Scientist: The target is 2-dehydro-3-deoxy-phosphogluconate aldolase from Pseudomonadota, and the binder is a 68-residue miniprotein.

Target: MVEGGLTVLEITLRTDCALEAVKRMREALPGASIGVGTVLTPAQYRQAEQVGADFVVTPGATEALYRYGVESPVPMLPGVSTISELMTGWQYGYRRFKFFPAESSGGAKAIKAFGAPIPEARFCPTGGITVDNAEDYLSLPNVICVGGSWLTPKGMVEAEDWEGIRELARQAAERFHH

Starting binder: RRRAFYDSIELEGSDERLIRALRVLREVARERGLRLVVVPSDDPDSVYIPPDDDDDRAPLVVVIRVRR

Predicted structure:
């Protein structure tokens, strides 16, 4: 009773703000691609579908999430960190995966090794990646994107510094074109 | 197949001011021929952008930090 009920409520509360944000963003930004980033259960996946998310991201992948995602009109990019999780997703028909948490799960060496038995799988590693180690991942033929968070306009939104935000975004755009 | 290395822009703020910031970012994306992608998340370090087979423009990624 205690752990099961409390766990379900806690997970639901953790995603409520993200789901409301998706609804507001879709109304305000037609044409933008809007996803939900921390989906842990099929119930949360269904909530993302109901608010109109364009895609779902999971930190890992359970059997229930794989099964739900293959039937959903909203695509999932499943997170994996092991060969068995990858094999399971492969058998459900998934071909693109988040590799997470990348640095603590074996890093670029692990992704390279996955390419031997499943050379067609494609990976988006996340977790611990910086400008210092990004090339280790980008040099791999089975890595299709690498992401990180290096630019944060702290306080600019509250200060209504729209020109500052524009300038930082232009700087970020200049750094991404490879 | 396109490779991407990107910085994400992480935002916080009120709903009204956040929306205005996002519209500024949409203008920059349009100006530079980028795909605007917005991801509300409580863990920005775990966010990534799936490829879009119908839109091969490089992404301008915005992570919206939500309360944990």

Where is the site?

Colleague: It spans the target's strand around S33, the loop and strand from V146 to L151, and the helices carrying M25 and A169. Every structure and binding verdict here is computed rather than measured. Each step mutates the incumbent, the best design so far.

Scientist: After P51→K in a binder loop, how well does it bind?

Colleague: Probably about as well as before, so the starting design stays. Proline rests against the target's R96 and I144, whereas lysine only grazes R96. That contact seems dispensable.

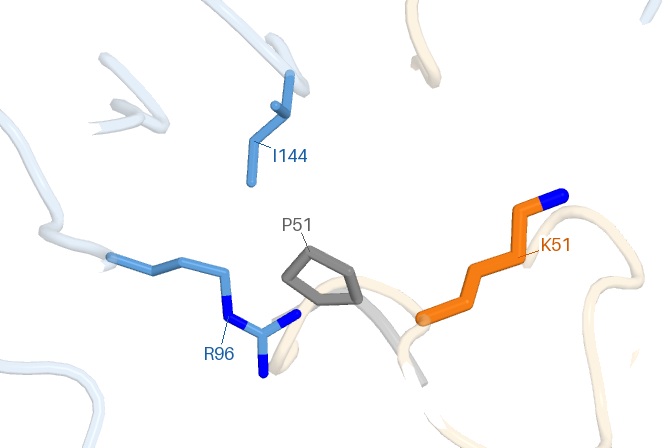
P51→K near the target's R96 and I144, with the old side chain gray, the new one orange and target residues blue. Dashes in these pictures mark polar contacts in a single prediction; the discussion ignores those that don't recur across predictions.

Scientist: Is the P51→Q variant a stronger binder than the incumbent, or a weaker one?

Colleague: Neither, by prediction, so it isn't kept. Glutamine preserves contact with the target's I144 and hydrogen-bonds to R96 through its backbone, for no net gain.

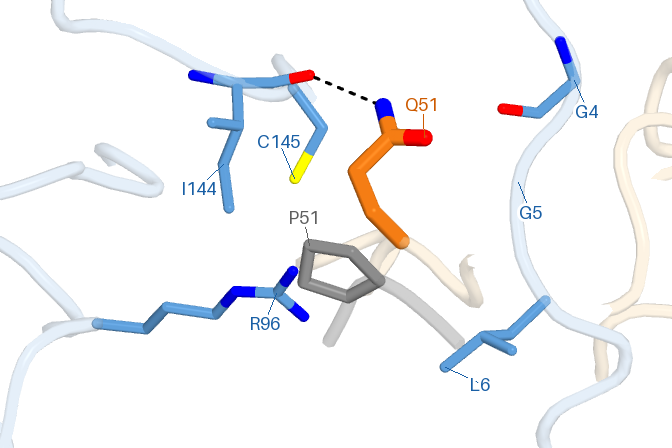
P51→Q with the target's R96, I144 and C145.

Scientist: Could D7→R, in the binder's opening loop, weaken the interaction?

Colleague: Unlikely; predicted binding stays similar, and the incumbent stands. Aspartate forms a salt bridge with the target's R175 and touches W150, L151 and F176. Arginine retains only W150, and the binder shifts position. The salt bridge appears unnecessary.

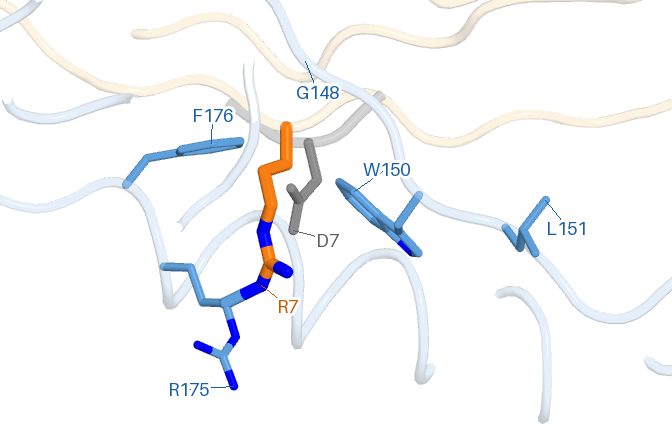
D7→R with the target's W150, L151, R175 and F176.

Scientist: Tighter or looser binding after the loop mutation I49→P?

Colleague: Tighter in the prediction, making this the new incumbent. Isoleucine only brushes the target's C145, and proline only brushes L77, so direct contact explains little. Proline may stiffen the loop helpfully. Elsewhere, the binder's A58 and P59 now meet the target's F176.

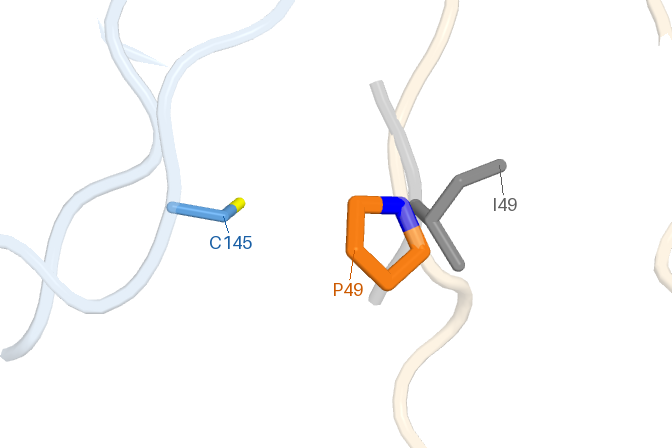
I49→P beside the target's C145.

Scientist: How well does it bind after P51→A?

Colleague: Probably much as before, so proline remains. Alanine gives up the contact with the target's R96 and finds no lasting replacement. With lysine and glutamine also tolerated, this side chain seems to contribute little.

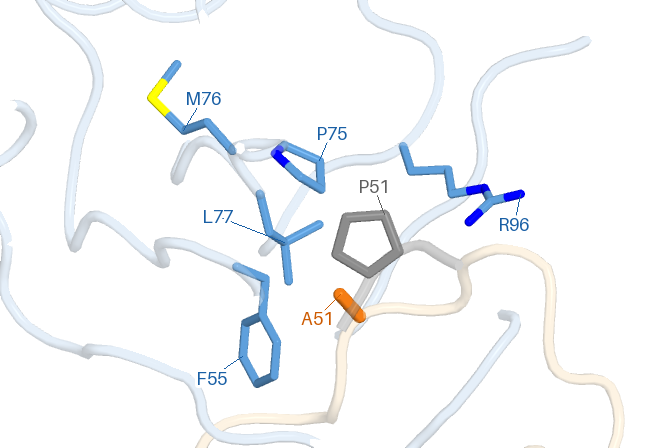
P51→A with the target's F55, L77 and R96.

Scientist: Which better describes D7→L, a stronger binder or a weaker one?

Colleague: A stronger one, as modelled, and it carries forward. Aspartate's hydrogen bond to the target's W150 and salt bridge with R175 disappear, while leucine stays against L151 and A172. Those nonpolar neighbours may suit leucine better than a short acid, which is costly to strip of water.

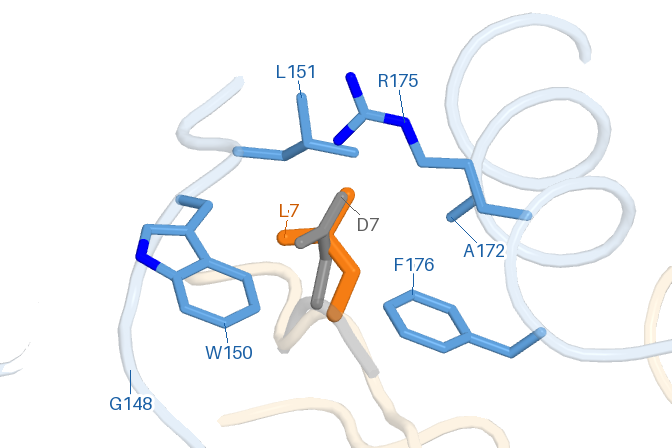
D7→L with the target's W150, L151, A172 and R175.

Scientist: Could D15→T, in the binder's helix, weaken binding?

Colleague: Unlikely; it is predicted to strengthen it, and becomes the incumbent. Aspartate pairs with the target's R24, whereas threonine nestles against both A21 and R24. The binder's L18 also gains contact with the target's M25, and I19 with R24. Closer helix packing plausibly outweighs an exposed salt bridge.

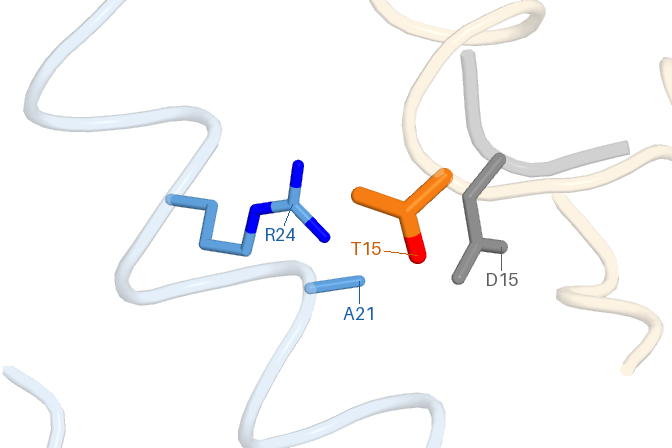
D15→T with the target's A21 and R24.

Scientist: Tighter or looser with Y6→I, V24→P, L25→V and P40→V together?

Colleague: Tighter, by prediction, and all four are kept. The binder's I6 retains its backbone bond to the target's V146, adds one to G148 and touches C145. In the binder's helix, P24 still meets the target's R166, while V25 keeps A169 but loses I165. The binder's V40 gains backbone bonds to the target's G35 and G37. Unlike proline, valine has an amide hydrogen to donate, which could extend the strand pairing, but no mutation can be credited alone.

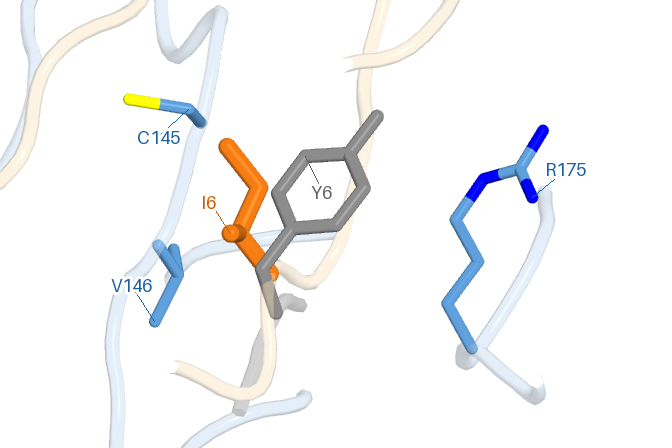
Y6→I with the target's C145, V146 and R175.

Scientist: After E10→D in the binder's first strand, how well does it bind?

Colleague: Probably far less well, so glutamate stays. It hydrogen-bonds to the target's S149 and lies against T152, while aspartate holds no stable contact. The binder shifts, and its A4 and F5 lose the target's V146. The charge is unchanged, so reach may matter, or aspartate's poorer fit in strands.

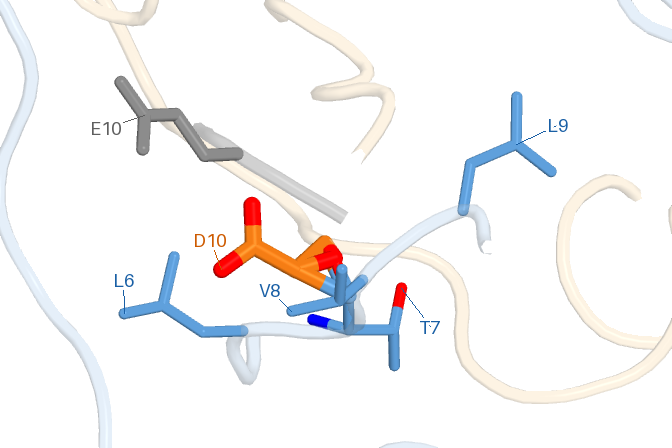
E10→D, with the old binder laid onto the new pose, near the target's L6, T7, V8 and L9.

Scientist: Is the loop variant S46→D stronger or weaker than the incumbent?

Colleague: Much weaker in the prediction, and it is dropped. Serine only skims the target's G37 and T38. Aspartate gains a salt bridge with K98, but the binder's A4 and I6 lose backbone bonds to the target's V146 and G148. The new pairing may pull the loops out of place.

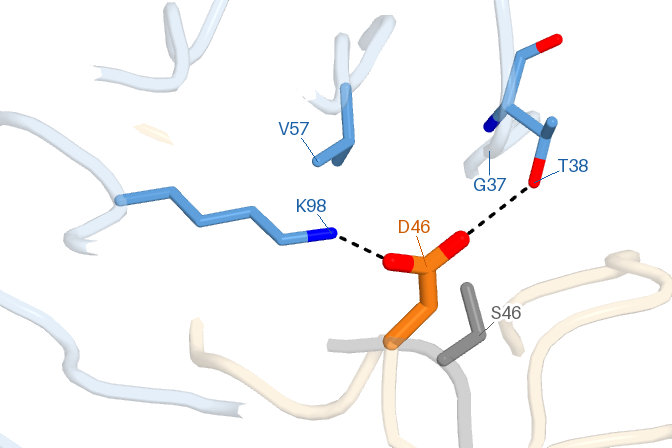
S46→D with the target's G37, T38, V57 and K98.

Scientist: Could L34→E, just after the binder's helix, weaken the interaction?

Colleague: Yes, it likely weakens it greatly, so leucine stays. Leucine sits against the target's A173, which glutamate hardly reaches. The binder moves, and its opening loop loses the target's C145 and V146. A charge probably suits this nonpolar spot poorly.

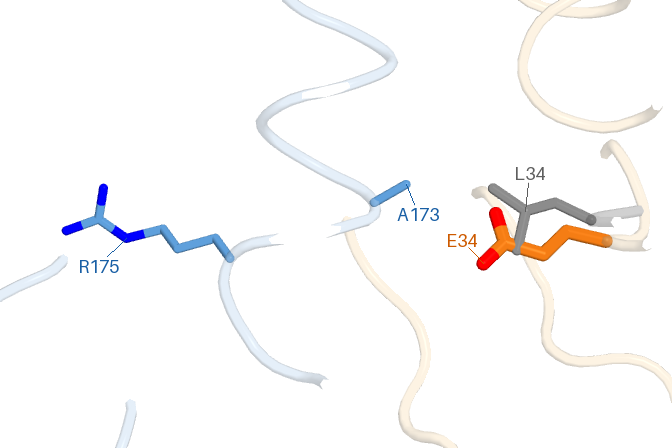
L34→E with the target's A173 and R175.

Scientist: Tighter or looser after A4→Q, R17→Q, S41→A and Y48→M?

Colleague: Predicted tighter, and the set becomes the incumbent. Tyrosine at binder position 48 has come to touch only the target's G147, whereas flexible methionine fits among L77, K98, C124, T126, C145 and V146. The binder's Q4 meets the target's C145 and keeps its backbone bond to V146. Its Q17 trades a salt bridge with the target's E160 for contact with V157, and A41 loses serine's hydrogen bond to T38. Methionine is a tempting explanation, but it isn't tested alone.

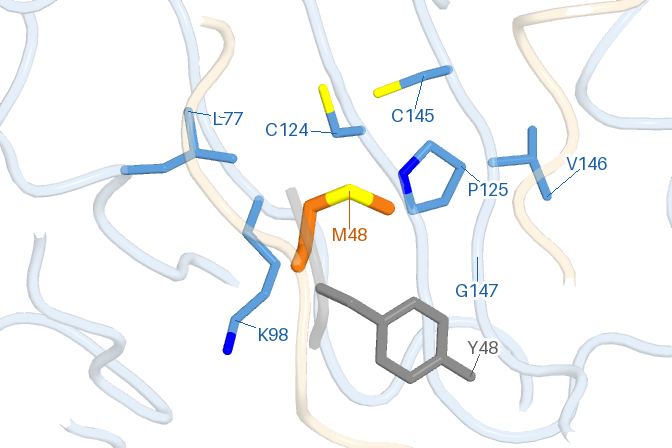
Y48→M with the target's L77, K98, C124, C145, V146 and G147.

Scientist: How well does it bind after I19→T in the helix?

Colleague: Probably less well, so isoleucine remains. It covers the target's R24, M25 and A28, while threonine scarcely reaches the last two. A smaller, more polar side chain presumably leaves that patch underfilled.

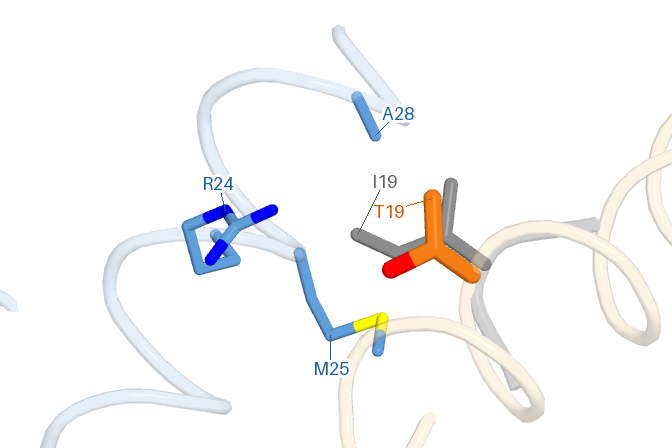
I19→T with the target's R24, M25 and A28.

Scientist: Do L7→Y, E12→W, E27→Y and P50→W together make a stronger binder or a weaker one?

Colleague: A weaker one, as computed, and none is kept. The binder's Y7 touches the target's W150 and R175 but loses leucine's contacts with S149, L151 and A172. Its W12, like the glutamate before, only grazes the target's V157. Y27 forfeits the salt bridge with the target's R166, and W50 leaves F55 and L77 for R96. The binder's S8 also loses backbone bonds to the target's S149 and L151, though it gains one to G148. The blame can't be apportioned.

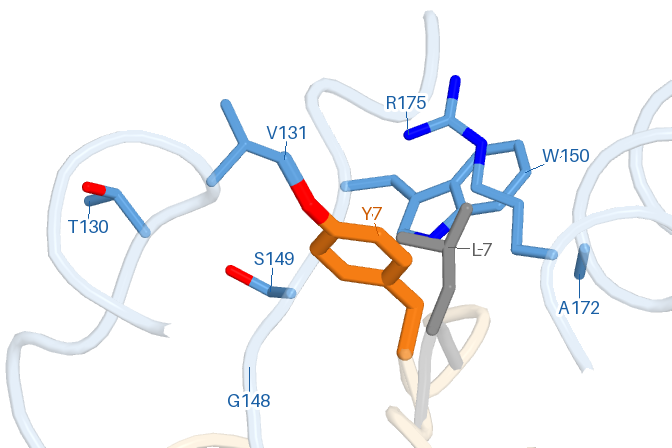
L7→Y with the target's S149, W150, A172 and R175.

Scientist: Could I6→V, L7→F, I19→M and P44→L together weaken binding?

Colleague: Yes, they likely do, and the incumbent stays. The binder's V6 adds a backbone bond to the target's G148, while F7 exchanges L151 and A172 for V131 and F176. M19 loses the target's A28, and L44 loses proline's contact with W150. The binder's S8 changes backbone partners as in the previous step, so a ring at position 7 may disturb the strand, though neither step isolates that.

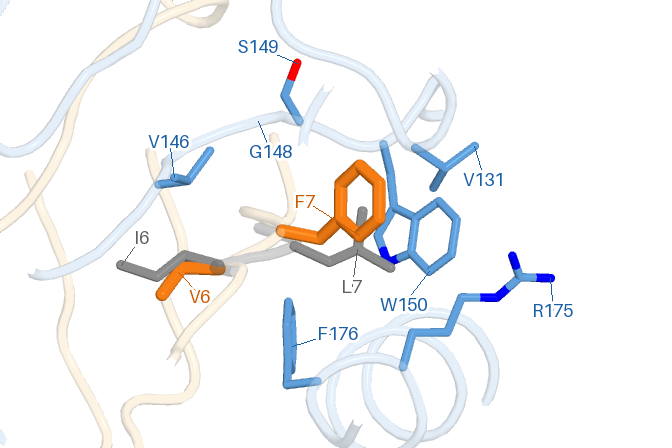
L7→F and I6→V with the target's V131, V146, G148, W150 and F176.

Scientist: Tighter or looser after L34→F?

Colleague: Neither, really, in the prediction, so leucine is retained. Phenylalanine keeps the target's A173 and adds F176 and H178, without benefit. Given the glutamate result, nonpolar character seems to matter more than extra bulk.

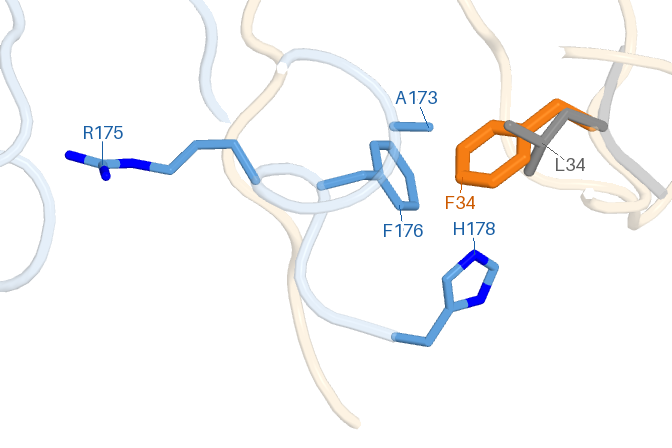
L34→F with the target's A173, F176 and H178.

Scientist: After L7→K, how well does it bind?

Colleague: Probably about as well, so leucine stays. Lysine loses the target's S149, W150 and L151, but keeps A172 and hydrogen-bonds to the backbone of Q171. Its long carbon chain may partly stand in for leucine. Since arginine only matched aspartate earlier, neither charge nor hydrophobicity alone explains this position.

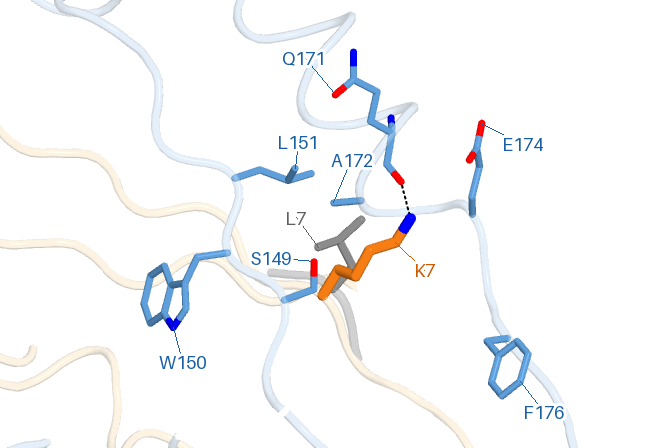
L7→K with the target's W150, L151, Q171 and A172.

Scientist: Which design is best overall?

Colleague: The one combining A4→Q, Y6→I, D7→L, D15→T, R17→Q, V24→P, L25→V, P40→V, S41→A, Y48→M and I49→P. It is predicted to bind far better than the start, with a confidently modelled interface.

Final binder: RRRQFILSIELEGSTEQLIRALRPVREVARERGLRLVVVVADDPDSVMPPPDDDDDRAPLVVVIRVRR

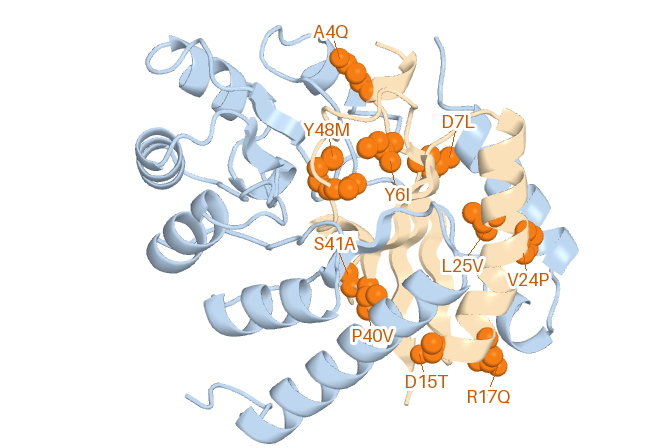
The final complex, with the target pale blue, the binder pale orange and side chains that differ from the start as orange spheres.

Scientist: What does this target want from a binder?

Colleague: The predictions favor backbone pairing along two stretches: binder residues 4 to 10 against the target's V146 to L151, and 36 to 40 against its S33 to G37. Around that framework, they favor the binder's glutamate at 10 for reach, threonine at 15 and isoleucine at 19 against the target helix bearing R24, and leucine or phenylalanine at 34 against A173. Binder position 7 does well with leucine or lysine, 49 prefers proline to isoleucine, and 51 is permissive. Valine at 40 and methionine at 48 fit well, though their support comes only from grouped mutations.

They disfavor aspartate at binder positions 10 and 46, glutamate at 34, threonine at 19 and, less certainly, aromatic rings at 7. A salt bridge alone is a poor guide to predicted binding, and all the steepest predicted losses coincide with the binder's opening loop losing its backbone bond from position 4 to the target's V146.